# Designing an antibody against Gar1

The target was the H/ACA RNA-protein complex protein Gar1 from the Asgard group.

Target sequence: MNLRRLGKVLHVSKTGSIILRTQKIPGIGTSVVDKSLDRIGTVSDVFGPVTHPYVAVSPANNVDTDRLVNRVLYLYEG

Starting antibody Fv, numbered sequentially along each chain: VH: QVQLKESGPGLVAPSQSLSITCTVSGFSITDYTFNWVRQPPGKGLEWLGMIIFNGKEYYNSALKSRLSISKDNSKSQVFLKMNSLHTDDTARYYCARTSFTNGSYWGQGTTLTVSS VL: DIQMTQSPASLSASVGETVTITCRASGNIDDFLAWYQQKQGKSPQLLVYYADELADGVPSRFSGSGSGTQYSLKINSLQPEDFGSYYCQHSYFGYRTFGGGTKLEIK

The predicted pose of the binder on its target:
């Protein structure tokens, strides 16, 4: 199991996706967790500049996405 | 709203096994990490282990050979089993969901006494 | 495994004073550190996570700091409800260890 810092949440999009910026492009479909290893969602899209892309995370059920703004999320690469 | 409640046998003889159930209400347990923690009378907190969203289990290395954690998502229950009990295992046992994004919740704990 | 050394074990202070509790990890925990408060007869409650982030509803008189192996919890202007026990906990690499605890008592 590897826990890799993904980045800080910027905002939630109109469609409900969690939007953040990162420096290393994550794999589509990678599980995203918080510090306690609770599942937040999965990487659904990567877009924008190659060197500092935006990442869209599709939230899991029952995730309160409004509480995530300004919080750091992590990739669970296992 | 969100509640965790531990239930267990209360009193168990040495060498026997402990089973404690954490019953969760107010939310689905599927995507969360649940921890088991114990506290002997008058002493500090000791982490026992956890089960994460995908069912992977992690244990305190000193206790790993005696512990088993599992869950039943459909019943909203998390389970702790501990084998080969000693009098040193006398403690209050807590289940906890510790998440900064969705709140931190602890049960009230249940007391286990290991005595002959 | 990473051990947590918490100090002091007990501390007496008056309402209005400022106190600091420290935790030292035996190896780098990269800010995966939480602080808990436990009042007598109650379950623990999260105060600080990720070394310096306050949990929801925690008064701003609490603050966490530190990095690497050295971490602190500071309580400014103590209130009567702040007396109780405090524990640090690391959460590095899917394992957790509590510090030994600090009993904060009224002087």
């Amino acid at each position: 199991m590897n826990l890799r810092r993904l980045g800080k949440v910027l905002h939630v999009s109109k469609t409900g996706s969690i939007i953040l910026r990162t420096q290393k492009i994550p794999g589509i479909g990678t599980s995203v967790v918080d510090k306690s290893l609770d599942r937040i969602g999965t990487v659904s899209d990567v877009f924008g500049p190659v060197t500092h892309p935006y990442v869209a995370v599709s939230p899991a059920n029952n995730v309160d996405t409004d509480r995530l703004v300004n919080r750091v999320l992590y990739l669970y690469e296992g | 709203q969100v509640q965790l409640k531990e239930s267990g046998p209360g009193l168990v003889a040495p060498s026997q096994s402990l089973s404690i159930t954490c019953t969760v209400s107010g939310f689905s347990i599927t995507d969360y990490t649940f921890n088991w923690v114990r506290q002997p009378p008058g002493k500090g907190l000791e982490w026992l282990g956890m089960i994460i969203f995908n069912g992977k289990e992690y244990y305190n290395s000193a206790l790993k050979s005696r512990l088993s954690i599992s869950k039943d998502n459909s019943k909203s229950q998390v389970f702790l089993k501990m084998n080969s009990l000693h009098t040193d295992d006398t403690a209050r046992y807590y289940c906890a969901r510790t998440s900064f994004t969705n709140g931190s919740y602890w049960g009230q704990g249940t007391t286990l006494t290991v005595s002959s | 495994d990473i051990q947590m050394t918490q100090s002091p074990a007990s501390l007496s202070a008056s309402v209005g004073e400022t106190v600091t509790i420290t935790c030292r990890a035996s190896g780098n925990i990269d800010d995966f550190l939480a602080w808990y408060q436990q009042k007598q007869g109650k379950s623990p409650q999260l105060l600080v996570y990720y070394a310096d982030e306050l949990a929801d509803g925690v008064p701003s008189r609490f603050s966490g700091s530190g990095s690497g192996t050295q971490y602190s919890l500071k309580i400014n202007s103590l209130q009567p409800e702040d007396f109780g026990s405090y524990y640090c906990q690391h959460s590095y690499f899917g394992y957790r260890t509590f510090g030994g605890g600090t009993k904060l008592e009224i002087k």

All structures and binding changes described here came from computer prediction, with no laboratory measurement.

## Design 1: heavy-chain S99A

Heavy-chain Ser99 hydrogen-bonded to Gar1 Asp38. With S99A, predicted binding was essentially unchanged, and the starting antibody remained the template. Alanine still rested against Asp38, suggesting that the hydroxyl was dispensable.

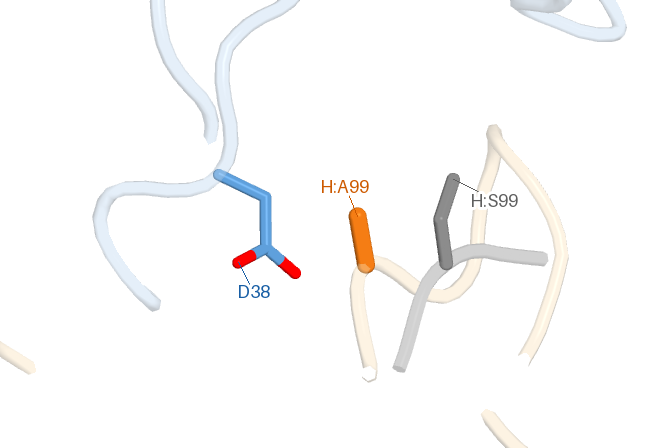
Heavy-chain S99A beside Gar1 Asp38, with the old side chain gray, the new one orange and target residues blue. Each close-up shows one of several predicted models, with close polar atoms joined by dashes; a bond that most other predictions lack is treated as absent in the text.

## Design 2: heavy-chain F53Q, T98Y and T101E; light-chain Y49W

Heavy-chain Phe53 lay against Gar1 Ser31, Val33, Arg39 and Tyr76, while Thr98 grazed Ser36 and Thr101 met Leu68. Light-chain Tyr49 hydrogen-bonded to Gar1 Arg71. The combination was predicted to impair binding severely and was discarded. The antibody could not be placed reliably, so no individual mutation could be blamed.

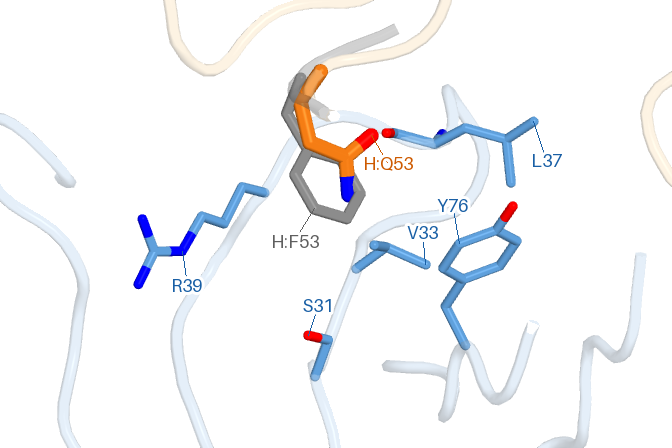
Heavy-chain F53Q with Gar1 Ser31, Val33, Leu37, Arg39 and Tyr76.

## Design 3: heavy-chain G103E

Heavy-chain Gly103 only brushed Gar1 Arg67. G103E reduced predicted binding and was dropped. The glutamate found no stable partner, and heavy-chain Ser99 lost its bond to Gar1 Asp38. The loop may have needed glycine's small size or flexibility.

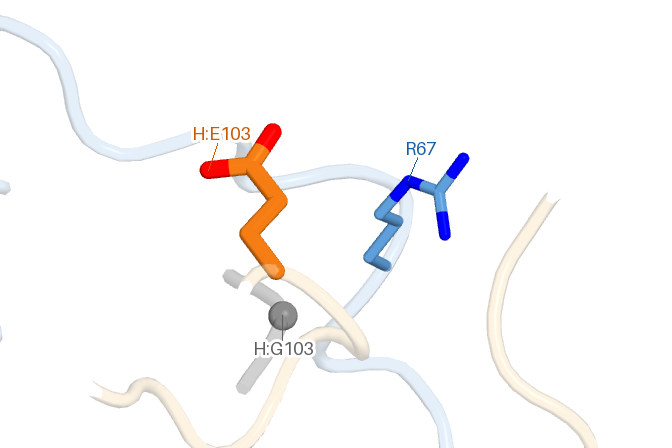
Heavy-chain G103E near Gar1 Arg67.

## Design 4: heavy-chain T33Y

Heavy-chain Thr33 hydrogen-bonded to Gar1 Asp38 and the backbone of Ser36 and Leu37. T33Y was computed to be unfavorable and was not kept. Tyrosine leaned on Asp38 without those bonds, probably because its ring was too bulky for this polar site.

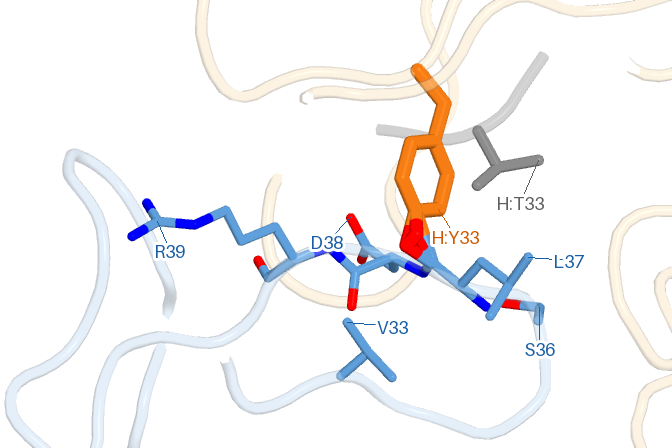
Heavy-chain T33Y with Gar1 Val33 and Ser36 through Arg39.

## Design 5: heavy-chain D31E, Y32V and Y58L; light-chain Y50I

Heavy-chain Asp31 held Gar1 Arg39 through a salt bridge and a backbone hydrogen bond, Tyr32 skimmed Asp38 and Asn62, and Tyr58 rested on Met1. Light-chain Tyr50 had no steady partner. Predicted binding was reduced, leaving the template as it was.

Glu31 kept the salt bridge but not the backbone bond, Val32 lost contact, and Leu58 only grazed Gar1 Leu37. These losses may have outweighed Ile50's new contact with Gar1 Arg71.

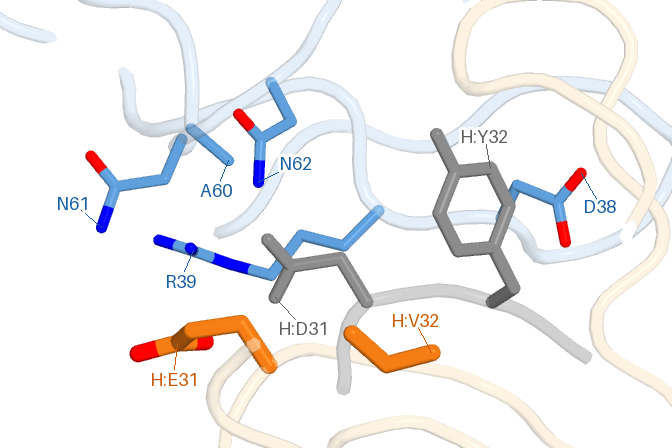
Heavy-chain D31E and Y32V with Gar1 Asp38, Arg39, Ala60, Asn61 and Asn62.

## Design 6: heavy-chain K56N; light-chain F93L

Heavy-chain Lys56 made slight contact with Gar1 Tyr76, as did light-chain Phe93 with Met1. The pair was predicted to improve binding and became part of the template. Asn56 hydrogen-bonded to Tyr76, while Leu93 settled against Gar1 Lys35 and formed a backbone-to-backbone hydrogen bond with it. Either mutation, or both, could have supplied the gain.

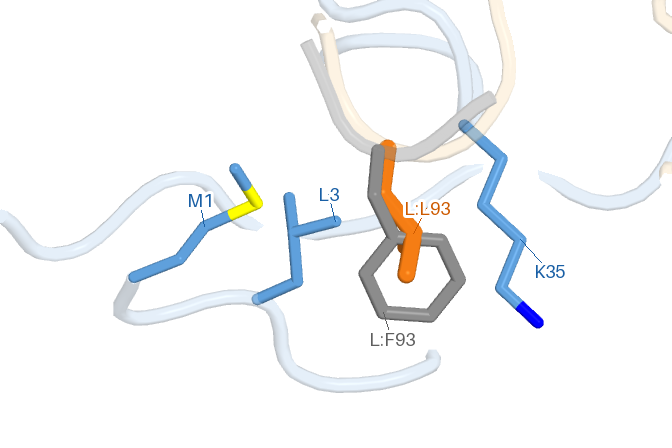
Light-chain F93L with Gar1 Met1, Leu3 and Lys35, the old binder overlaid on the new pose.

## Design 7: light-chain L93T and Y95F

Light-chain Leu93 engaged Gar1 Lys35, whereas Tyr95 had no lasting contact. Predicted binding was about the same, and neither mutation was retained. Thr93 preserved both the packing and the backbone bond, which does not require a particular side chain, and Phe95 remained unengaged.

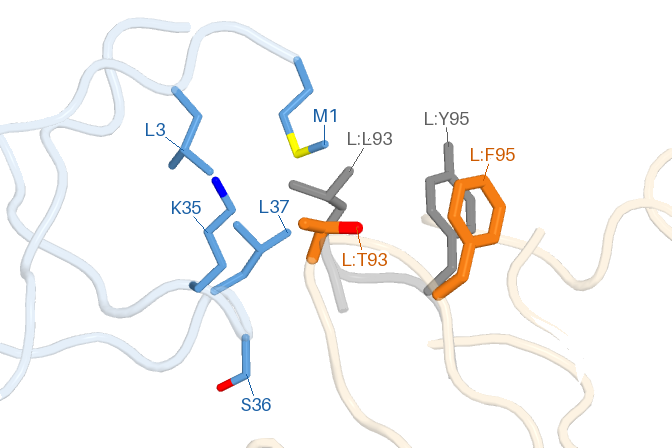
Light-chain L93T and Y95F with Gar1 Met1, Leu3, Lys35, Ser36 and Leu37.

## Design 8: light-chain F32K

Light-chain Phe32 covered Gar1 Asp34, Lys35 and Ser36. F32K was expected to reduce affinity sharply and was rejected. No dependable binding pose emerged. Lysine probably could not replace the ring's flat surface, and its charge may have repelled Lys35.

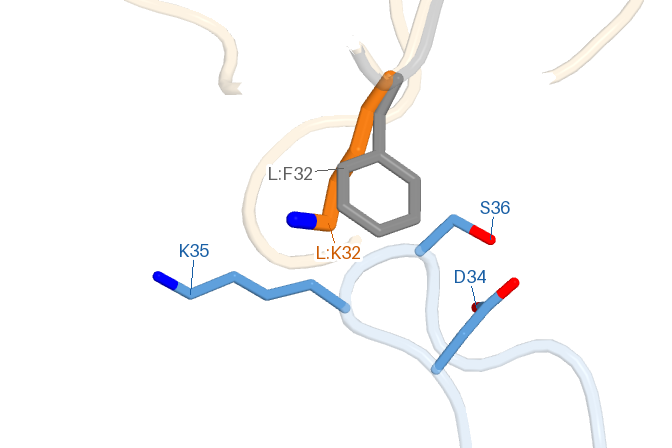
Light-chain F32K with Gar1 Asp34, Lys35 and Ser36, the variant overlaid on the earlier pose.

## Design 9: heavy-chain N102Q

Heavy-chain Asn102 lightly touched Gar1 Asn61, Asn62 and Val63. N102Q improved predicted binding and entered the template. Glutamine hydrogen-bonded to the Asn61 backbone and lay against Val63, and neighboring heavy-chain Thr101 gained a bond to the Gar1 Arg39 backbone. The extra methylene probably brought the amide within reach.

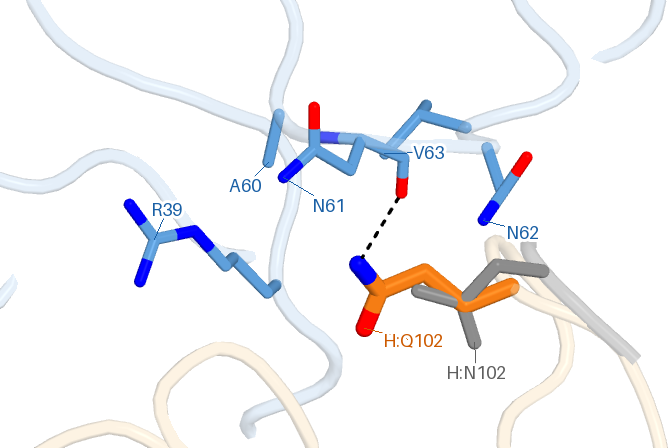
Heavy-chain N102Q with Gar1 Arg39 and Ala60 through Val63.

## Design 10: heavy-chain T101S

Heavy-chain Thr101 contacted Gar1 Ile40 and hydrogen-bonded to the backbones of Arg39 and Asp64. T101S was computed to be strongly unfavorable, so threonine stayed. Serine replaced these contacts with a bond from its backbone to Gar1 Arg67, and light-chain Glu53 lost its salt bridge to that arginine. Threonine's methyl group may have helped seat the loop.

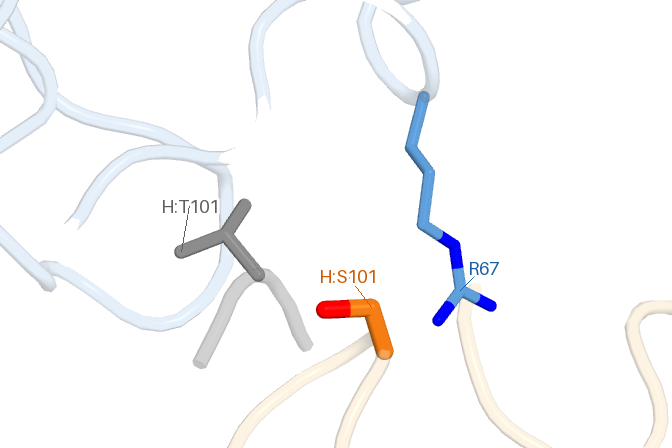
Heavy-chain T101S near Gar1 Arg67, the old binder overlaid on the new pose.

## Design 11: heavy-chain F100L

Heavy-chain Phe100 hydrogen-bonded through its backbone to Gar1 Asp38. F100L was predicted to impair binding and was set aside. Leucine met Gar1 Lys35 instead, and the pose shifted. Heavy-chain residues 31 to 33 gained contacts, but Tyr32, Tyr58 and Thr101 lost others. The ring may have helped to orient the antibody.

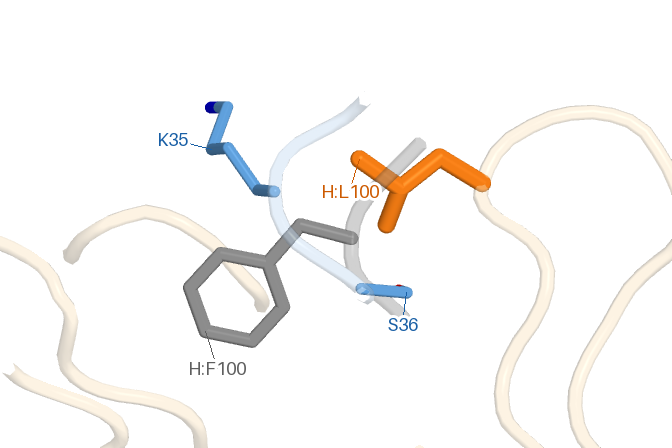
Heavy-chain F100L with Gar1 Lys35 and Ser36, the old binder overlaid on the new pose.

## Design 12: heavy-chain D31V and F53E

Heavy-chain Asp31 formed a salt bridge with Gar1 Arg39, and Phe53 spanned Ser31, Val33, Arg39 and Tyr76. Predicted binding was greatly reduced, and the template stood. Both new residues touched only Arg39, neither through a salt bridge. Losing the charge pair, the aromatic packing or both was the likely cause.

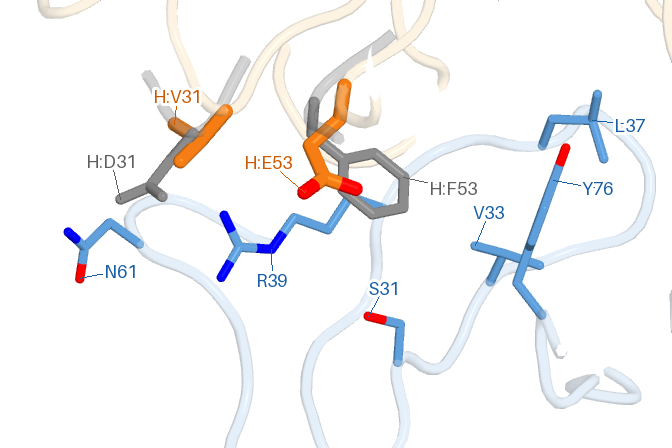
Heavy-chain F53E and D31V with Gar1 Ser31, Val33, Leu37, Arg39, Asn61 and Tyr76.

## Design 13: heavy-chain F53Y and T98L; light-chain Y50W and G94N

Heavy-chain Phe53 occupied the same patch, and Thr98 grazed Gar1 Asp38. Light-chain Tyr50 bonded to Gar1 Asp34 and rested on Arg71, while Gly94 brushed Met1 and Leu37. These mutations left predicted binding roughly unchanged and were not adopted.

Tyr53 kept most of the patch, Leu98 lost contact, Trp50 lay against Gar1 Arg67 and Arg71, and Asn94 met Met1. Gains and losses elsewhere, especially in the third heavy-chain loop, may have cancelled.

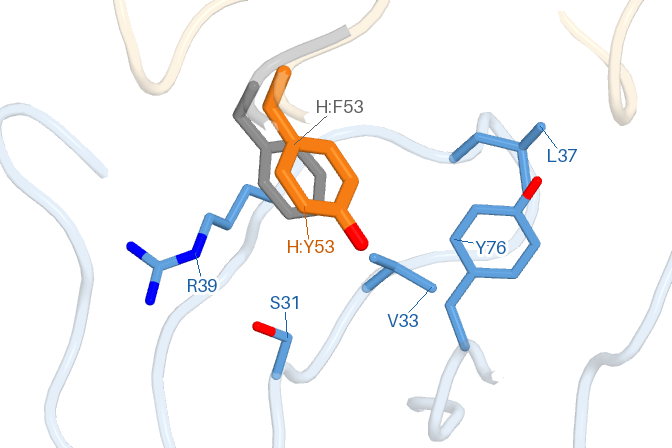
Heavy-chain F53Y with Gar1 Ser31, Val33, Leu37, Arg39 and Tyr76.

## Design 14: heavy-chain T98S; light-chain S91L

Heavy-chain Thr98 and light-chain Ser91 had only glancing contacts, with Gar1 Asp38 and Ser36 respectively. The pair was expected to reduce affinity greatly and was discarded. Ser98 grazed Ser36, Leu91 had no steady partner, and the pose moved. The mutated residues' own contacts did not explain so large an effect, but altered loop packing might.

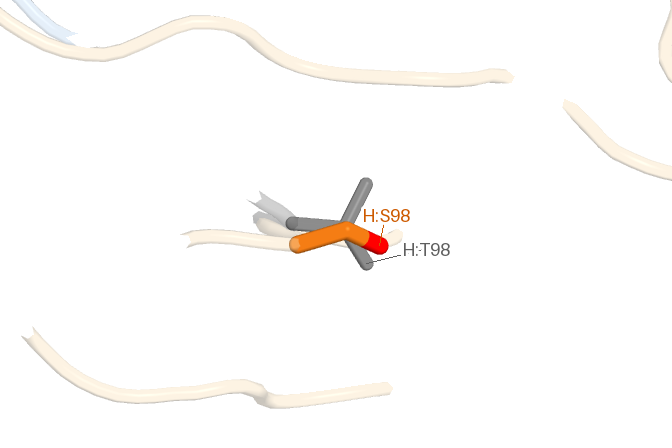
Heavy-chain T98S, the old binder overlaid on the new pose, with no Gar1 residue close enough to draw.

## Design 15: heavy-chain T33N

In the current template, heavy-chain Thr33 no longer made steady contact with Gar1. T33N was computed to be favorable and was carried forward. Asparagine hydrogen-bonded to the backbone of Gar1 Leu37. Its amide apparently reached a little farther than threonine without tyrosine's bulk.

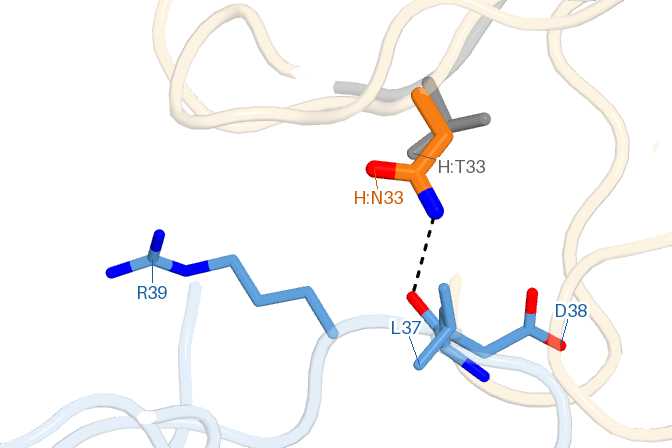
Heavy-chain T33N with Gar1 Leu37, Asp38 and Arg39.

## Design 16: heavy-chain F53G and Q102N; light-chain G94A and Y95G

Heavy-chain Phe53 lay on Gar1 Ser31, Val33 and Arg39, and Gln102 engaged Asn61 and Val63. Light-chain Gly94 skimmed Gar1 Lys35 through Leu37, and Tyr95 brushed Met1. Predicted binding was much reduced, and none of the mutations was kept.

Both new glycines lacked steady contacts, Ala94 remained peripheral, and Asn102 lost the Asn61 bond. Reversing N102Q and removing the Phe53 ring were plausible causes, though their shares were unresolved.

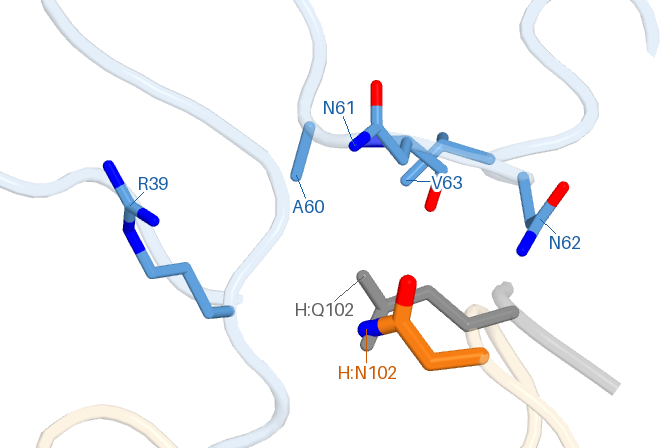
Heavy-chain Q102N with Gar1 Arg39 and Ala60 through Val63.

## Design 17: heavy-chain N54D; light-chain F32Y, D52S and A55D

Heavy-chain Asn54 grazed Gar1 Tyr76 and Gly78. Light-chain Phe32 covered Gar1 Asp34 through Ser36, while Asp52 and Ala55 had no steady partners. The set was expected to enhance affinity and became the template.

Asp54 hydrogen-bonded to Tyr76, Tyr32 kept the ring contacts and added a bond to the Lys35 backbone, and Asp55 formed a salt bridge with Gar1 Arg67. Ser52 stayed unengaged. Heavy-chain Thr101 lost its contacts with Gar1 Arg39 and Ile40. The added polar interactions probably outweighed such losses, but no mutation could be credited alone.

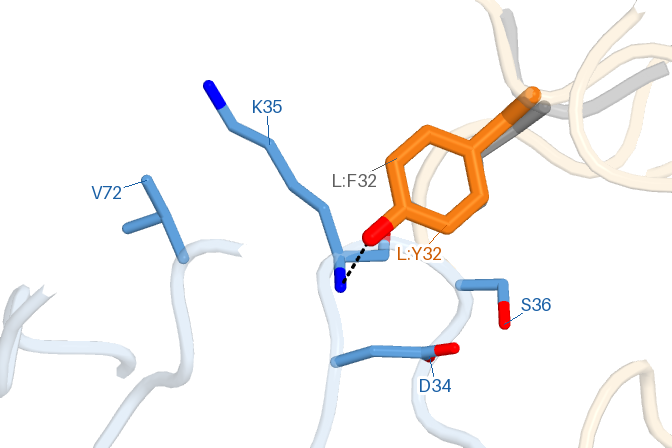
Light-chain F32Y with Gar1 Asp34, Lys35, Ser36 and Val72.

## The resulting antibody

Design 17 was the best overall, with a confidently modelled interface and predicted binding greatly improved over the start. It carried heavy-chain T33N, N54D, K56N and N102Q, and light-chain F32Y, D52S, A55D and F93L.

Final sequence: VH: QVQLKESGPGLVAPSQSLSITCTVSGFSITDYNFNWVRQPPGKGLEWLGMIIFDGNEYYNSALKSRLSISKDNSKSQVFLKMNSLHTDDTARYYCARTSFTQGSYWGQGTTLTVSS VL: DIQMTQSPASLSASVGETVTITCRASGNIDDYLAWYQQKQGKSPQLLVYYASELDDGVPSRFSGSGSGTQYSLKINSLQPEDFGSYYCQHSYLGYRTFGGGTKLEIK

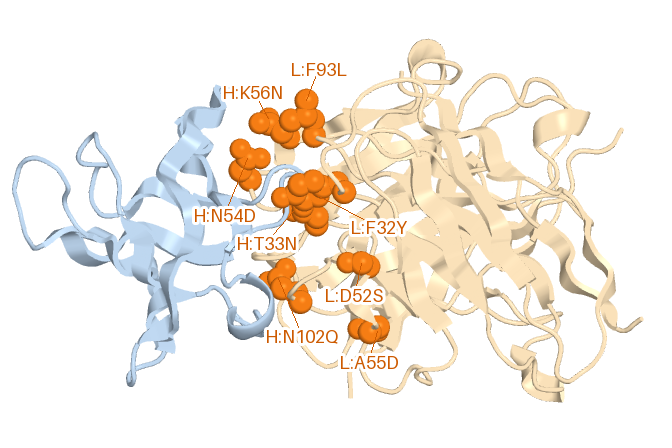
The final complex, with Gar1 pale blue, the antibody pale orange and side chains that differ from the start as orange spheres.

## What Gar1 wants from a binder

Along the Gar1 loop from Asp34 to Arg39, the predictions favored an aromatic ring at light-chain 32, a backbone bond from light-chain 93 and a compact amide at heavy-chain 33. Light-chain Asp30 and Arg96 added salt bridges to Gar1 Lys35 and Asp38 in the final model, although neither was varied.

Near Gar1 Val33, Arg39 and Tyr76, the better designs kept a ring at heavy-chain 53, with short polar residues at 54 and 56 bonding to Tyr76. Around Gar1 Asn61 through Leu68, the predictions favored heavy-chain Phe100, Thr101 and Gln102, and the best design set light-chain Asp55 and Asp56 against Arg67. Support for heavy-chain 53, 54 and 56 and light-chain 55 and 93 came only from combined mutations.

The predictions argued against lysine at light-chain 32 and, in the heavy chain, tyrosine at 33, glutamate at 103 and smaller side chains at 100 through 102. Every design that removed the ring at heavy-chain 53 also had sharply reduced predicted binding.